User: The target is a four-helix bundle copper-binding protein from Solimonas, possibly just one domain of it.

Target sequence: MPDVEAPSIQLCIEASLECHRLCAEAALRPQSAGIRIGSDPAATLLNCAELSLVTAHFLMARAPEQHAVVQACATVSRASAEALQDLTGLQDCVQICQVLAESCLQLLRLPAPPRRAVA

Starting design, a 74-residue minibinder: LRRRLRALIRRAEELLDDEDDEYHRRRRRRFARVIISFASEIEKNDDDEEAAEEVLEALAAFFDAFQRYLERES

How does the design sit?

Advisor: All structures and binding effects here are predictions, not measurements. The binder uses its second and third helices. On helix 2, F31, V34 and F38 cover the target's L51, while E41 hydrogen-bonds to the target's S39 and D40. On helix 3, F62 lies in a hydrophobic patch formed by the target's L51, V54, V69, A72, C73 and V76, and Y69 meets the target's F58. This design is the first template, and a variant replaces it only by outranking it.

User: Suppose I claim that V34L+F38L+Y69H impairs recognition of the target. True?

Advisor: True, predicted recognition is much poorer. The binder's L34 and H69 keep their partners, but L38 loses the target's I37 and L51. The binder's F31 also slips off that L51, and its F62 loses the target's C73 and V76. The hydrophobic center seems to loosen, though no single mutation can be blamed.

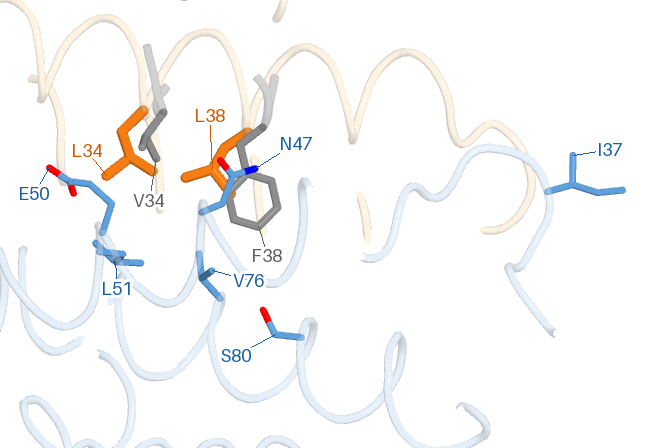
V34L and F38L near the target's N47, L51 and V76, with old side chains gray, new ones orange and target residues blue. In every panel, a dashed line is a polar contact in that particular model; only those that persist from model to model count as bonds in the text.

User: Does R30F+F62Y+R72Q make a better or a worse binder?

Advisor: A far worse one, by prediction. The binder's Y62 keeps its patch and adds a hydrogen bond to the target's T55. F30 still meets the target's E50 but cannot complement its charge, and Q72 trades a salt bridge with the target's E65 for a hydrogen bond. Losing positive charges or burying a hydroxyl could each be costly.

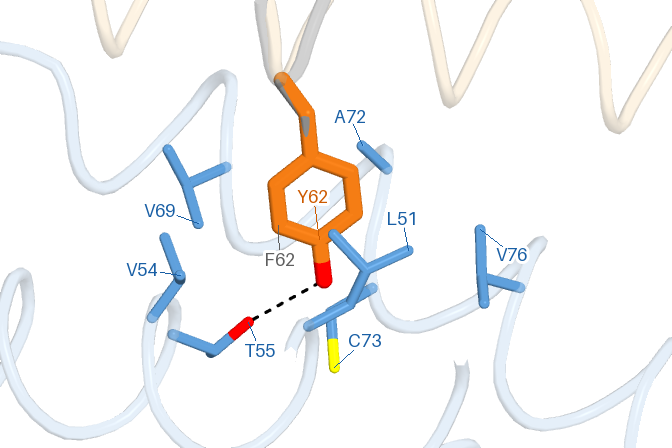
F62Y among the target's L51, V54, T55, V69 and A72.

User: Is E41H a gain or a loss for binding?

Advisor: Seemingly neither; the prediction is a wash. The binder's E41 touches the target's I37 and hydrogen-bonds to its S39 and D40, whereas H41 only rests against D40. Those bonds appear dispensable, but the template stays.

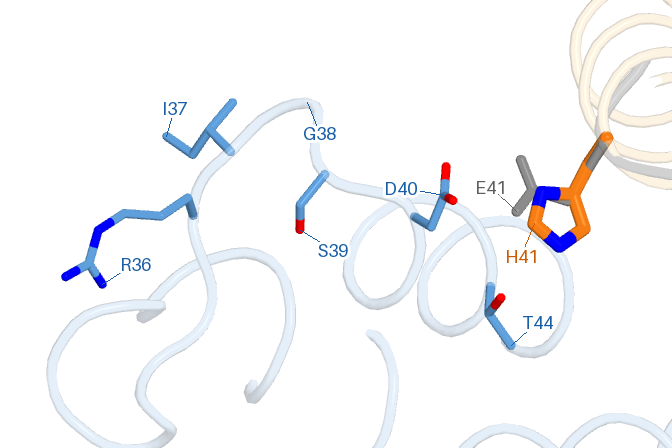
E41H beside the target's I37, S39 and D40.

User: Assume A51D is introduced. Is binding predicted to drop?

Advisor: Yes, it is predicted to drop. The binder's A51 has no lasting contact with the target, but aspartate there brings a negative charge near the target's E82. Repulsion is the likely cause.

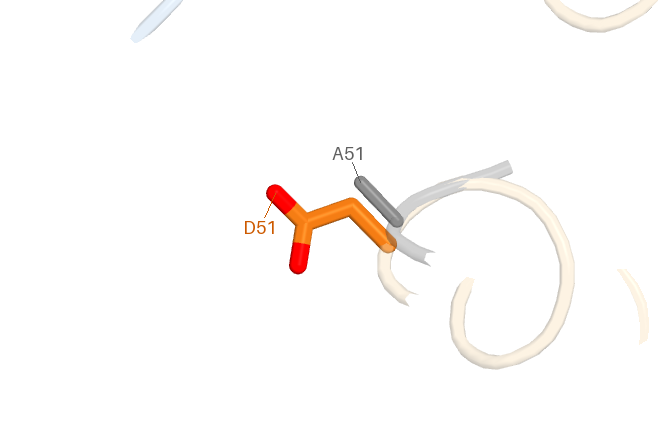
A51D, with no target residue close enough to draw.

User: R27L+V34P+L59T would impair recognition. Is that so?

Advisor: Yes, severely, and the prediction cannot place the binder reliably. In the template, R27 hydrogen-bonds to the target's H57, V34 contacts its N47, E50 and L51, and L59 grazes that L51. Proline in the middle of helix 2 is a natural suspect because it interrupts backbone hydrogen bonding, but it is not tested alone.

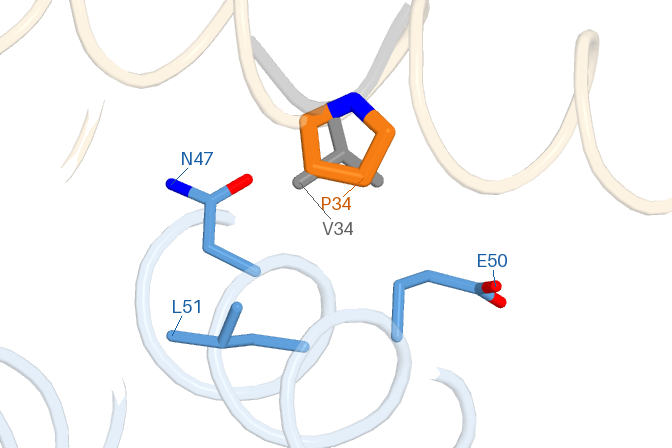
V34P by the target's N47, E50 and L51.

User: Better or worse with E41Y?

Advisor: Much worse, as modelled. The binder's Y41 gives up the glutamate's hydrogen bonds and rests against the target's D40, and the binder's F31 loses the target's L51. Histidine sheds the same bonds harmlessly, so the bulkier ring may be shifting the helix.

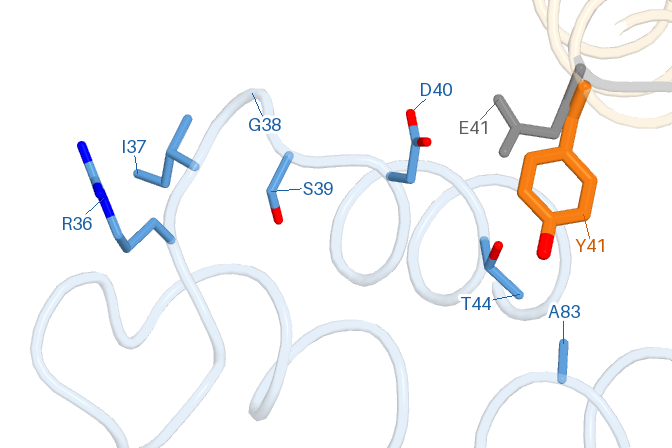
E41Y near the target's I37, S39, D40 and T44.

User: Would you call Y69H alone a gain or a loss?

Advisor: A predicted loss, though milder than when combined with V34L+F38L. Both rings touch the target's F58, so the contacts don't explain it. The smaller, more polar histidine may cover that aromatic side chain less well.

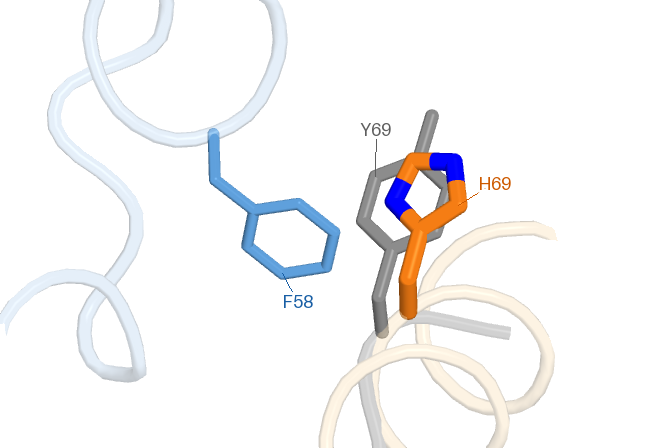
Y69H next to the target's F58.

User: With R30I, should binding fall?

Advisor: Yes, it is expected to fall sharply. The binder's I30 still touches the target's E50, but its A65 loses the target's F58. Both replacements tried at position 30 remove a positive charge beside that glutamate, which suggests the charge matters.

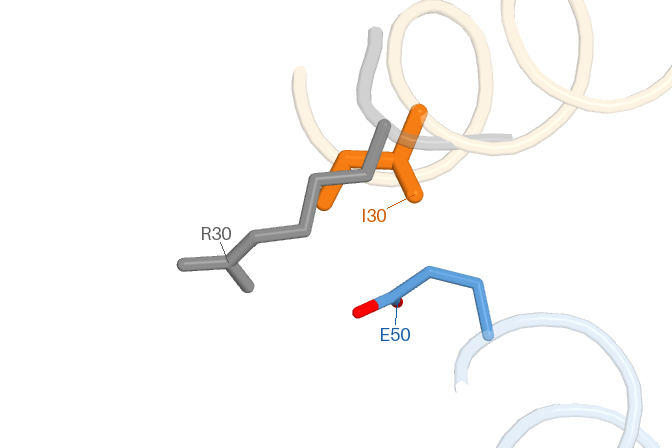
R30I beside the target's E50.

User: True or false: V34T+F38L+E41L impairs recognition.

Advisor: False; predicted recognition improves, and this becomes the template. The binder's T34 keeps valine's partners, the target's N47, E50 and L51. L38 retains only the target's V76, which the binder's F62 loses, and L41 merely brushes the target around D40 and T44. Thinner contacts don't explain a gain. Threonine may suit its partly polar surroundings, and L41 removes an acid near the target's D40, but the credit cannot be divided.

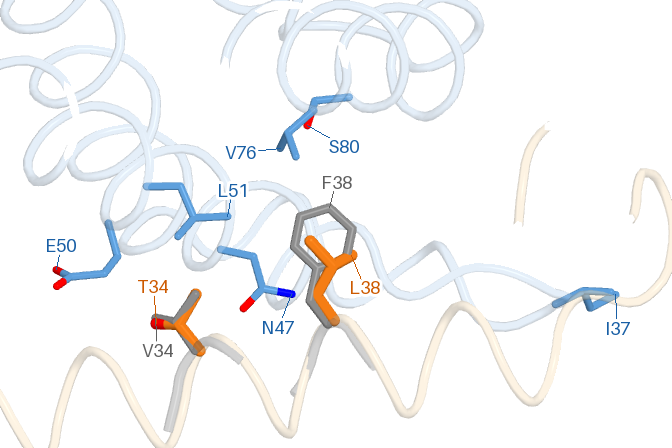
V34T and F38L near the target's N47, E50, L51 and V76.

User: Is the binder better or worse after F31M+S37A+V55I?

Advisor: It is predicted to be far worse, with no dependable binding position. The template's F31 lies against the target's L51, its S37 hydrogen-bonds to the target's N47, and its V55 skims the target's T75 and A79. Losing the ring or the hydroxyl could matter, as could the extra bulk.

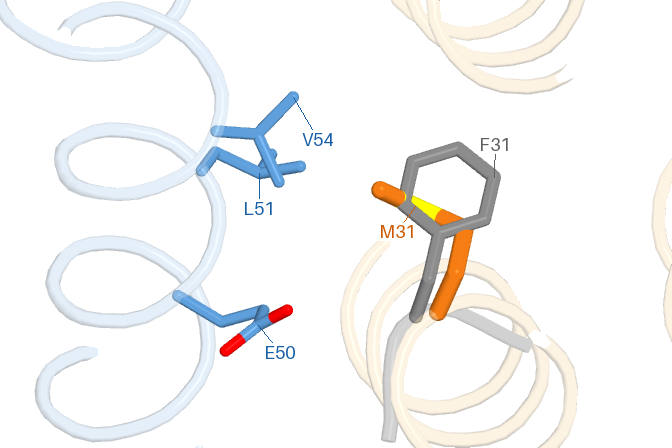
F31M overlaid on the template's pose, near the target's E50, L51 and V54.

User: And F31Y, gain or loss?

Advisor: A large predicted loss, and again the binder's placement is uncertain. Tyrosine adds only a hydroxyl to the ring that contacts the target's L51, so I infer that a polar tip fits poorly in that spot.

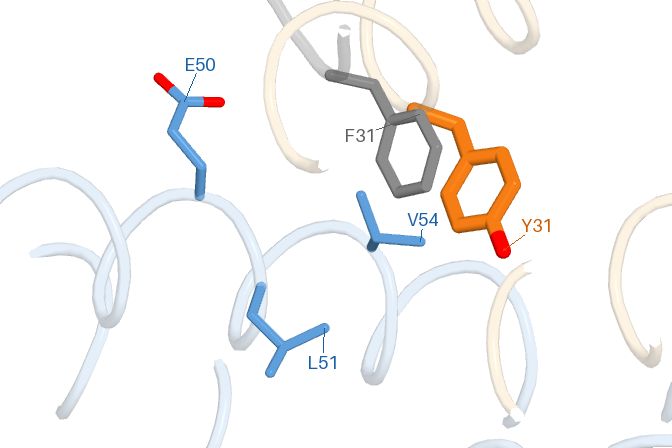
F31Y by the target's E50, L51 and V54.

User: Say F63L goes in. Does predicted binding drop?

Advisor: No, it is predicted to rise, and F63L joins the template. Neither side chain keeps contact with the target, so the interface offers no explanation. Leucine might help the binder's own helices fit together.

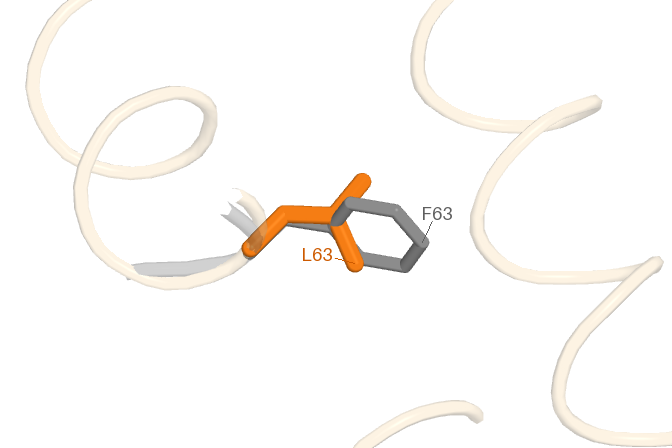
F63L, with no target residue near enough to show.

User: My next statement is that T34L+L41Y+F62L impairs recognition. Does it hold?

Advisor: It holds, with a large predicted decline. The binder's L62 reaches only V69 and A72 of the target's patch, and L34 loses the target's N47. Y41 gains a hydrogen bond to the target's T44, but the binder's R27 loses its bond to the target's H57, and F31 moves from the target's L51 to its V54 and F58. An underfilled patch and a displaced helix 2 could both contribute.

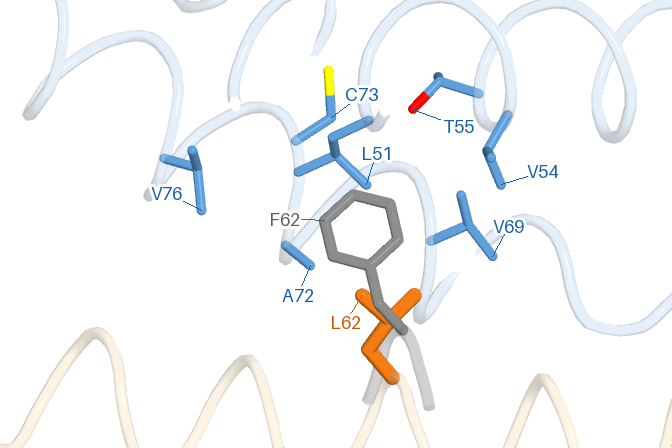
F62L among the target's L51, V54, V69, A72 and C73.

User: Does F31Y+F62L+R68A give a better binder or a worse one?

Advisor: A worse one, according to the prediction. The binder's Y31 sits against the target's F58 instead of L51, L62 again covers less of its patch, and A68 touches the target's E65 without a complementary charge. The binder's R27 also loses the target's H57. The decline is smaller than for F31Y alone on the previous template, perhaps because the ring finds another site.

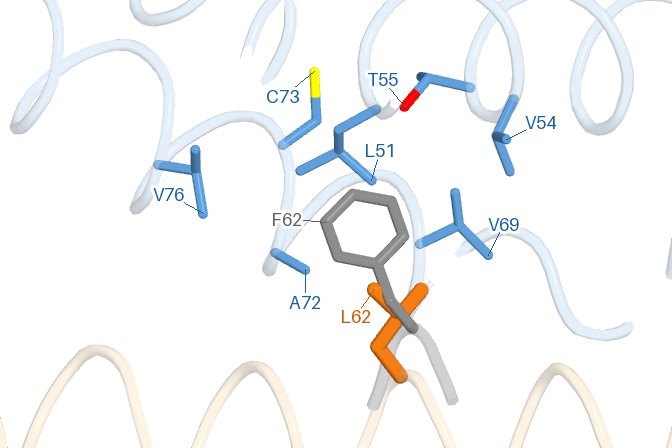
F62L facing the target's V54, V69 and A72.

User: Where does T34L+R68A+L70I land, as a gain or a loss?

Advisor: As a heavy computed loss. The binder's L34 keeps its partners, A68 hardly reaches the target's E65, and position 70 stays off the interface. The binder's K44 gains a salt bridge to the target's D40, but its R27, R30 and F31 all lose their partners. Every variant with L34 loses the contact between the binder's F31 and the target's L51, hinting at crowding, though leucine is never tried there alone.

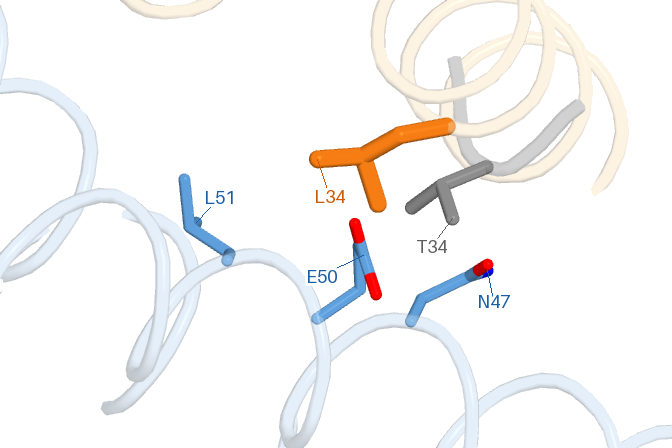
T34L against the target's N47, E50 and L51.

User: Assume F31Y alone again, now on the template with F63L. Is a drop predicted?

Advisor: Yes, a steep one, and no reliable binding position emerges. F63L does not rescue it, which supports a preference for the binder's plain phenyl ring beside the target's L51.

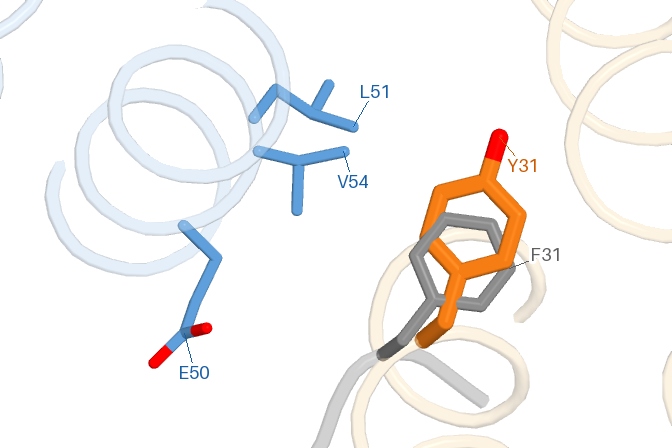
F31Y near the target's E50, L51 and V54.

User: E43A would weaken recognition. True?

Advisor: True, recognition is predicted to weaken. Neither glutamate nor alanine at the binder's position 43 holds a contact with the target, so any cause is probably indirect, perhaps within the binder's fold.

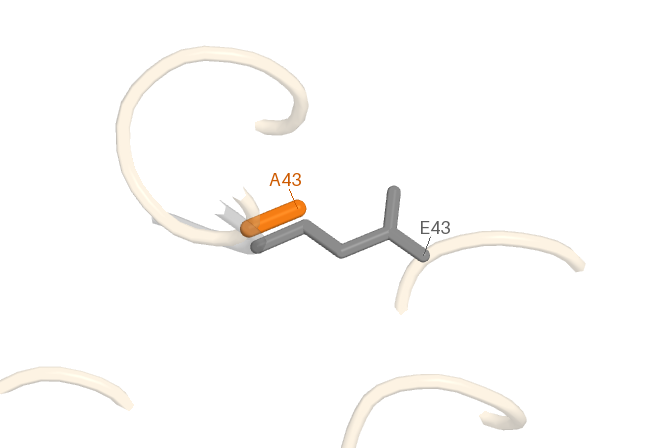
E43A, with no target residue within drawing range.

User: Is R68K better or worse?

Advisor: Neither; predicted binding stays comparable, and the template keeps arginine. Lysine preserves both the positive charge and the contact with the target's E65, which probably makes the two interchangeable.

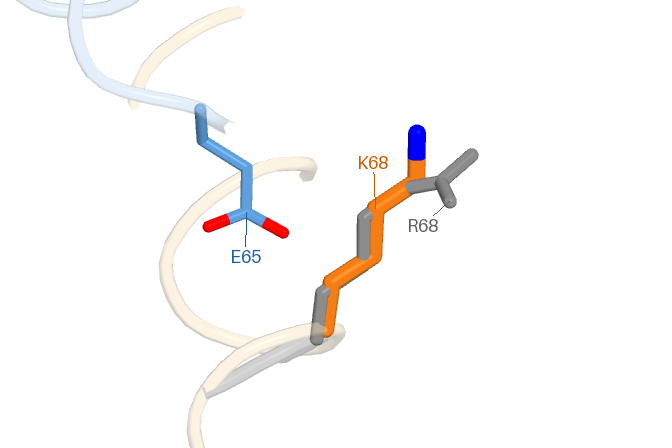
R68K beside the target's E65.

User: Does R27K+L38D+L41A count as a gain or a loss?

Advisor: A loss, going by the prediction. The binder's K27 fails to hold the target's H57, and A41 loses even leucine's light touch. D38 hydrogen-bonds to the target's N47 but abandons its V76. The new bond apparently cannot offset what the mutations remove together.

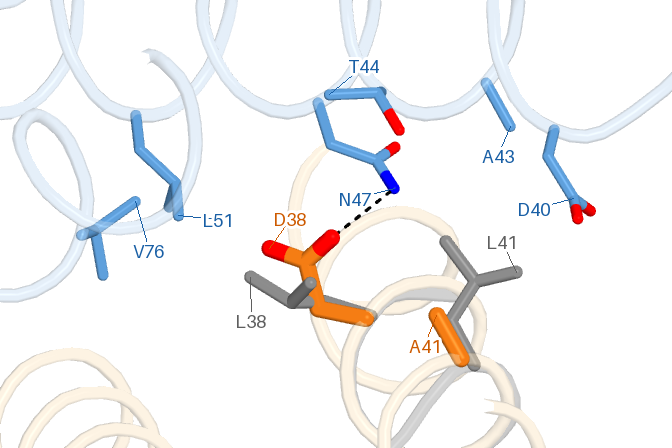
L38D and L41A near the target's D40, T44, N47 and V76.

User: Which design comes out best overall?

Advisor: The one carrying V34T+F38L+E41L+F63L, which is predicted to bind better than the start and has a confidently modelled interface.

Final sequence: LRRRLRALIRRAEELLDDEDDEYHRRRRRRFARTIISLASLIEKNDDDEEAAEEVLEALAAFLDAFQRYLERES

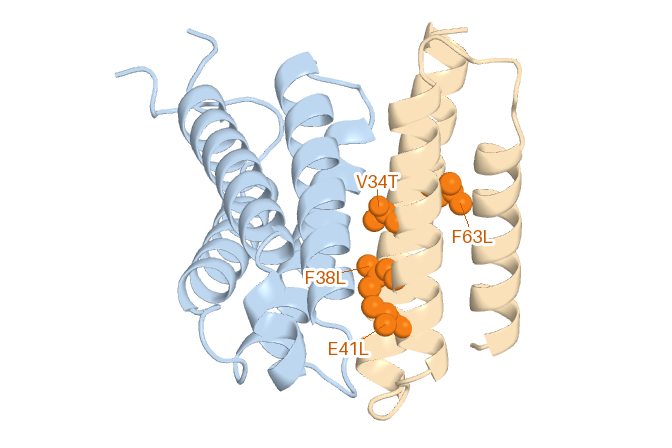
The final complex, with the target pale blue, the binder pale orange and side chains changed from the start as orange spheres.

User: What does this target want from a binder?

Advisor: The predictions favor a hydrophobic center with polar and charged edges. In the center, they favor the binder's F31 against the target's L51, its F62 across the patch around the target's V54, V69 and A72, and its Y69 against the target's F58. The binder's compact T34 works together with L38 and L41, and L63 helps from outside the interface.

At the edges, they favor the binder's R30 by the target's E50, and arginine or lysine at 68 by the target's E65. The best design also keeps R27, S37, E54 and R72, bonded to the target's H57, N47, R78 and E65 respectively, though none is tested alone.

They disfavor tyrosine at binder positions 31 and 41, isoleucine at 30, histidine at 69, alanine at 43, and aspartate at 51, near the target's E82. Leucine or proline at 34 and replacements for F62 also look risky, although that evidence comes only from combined mutations.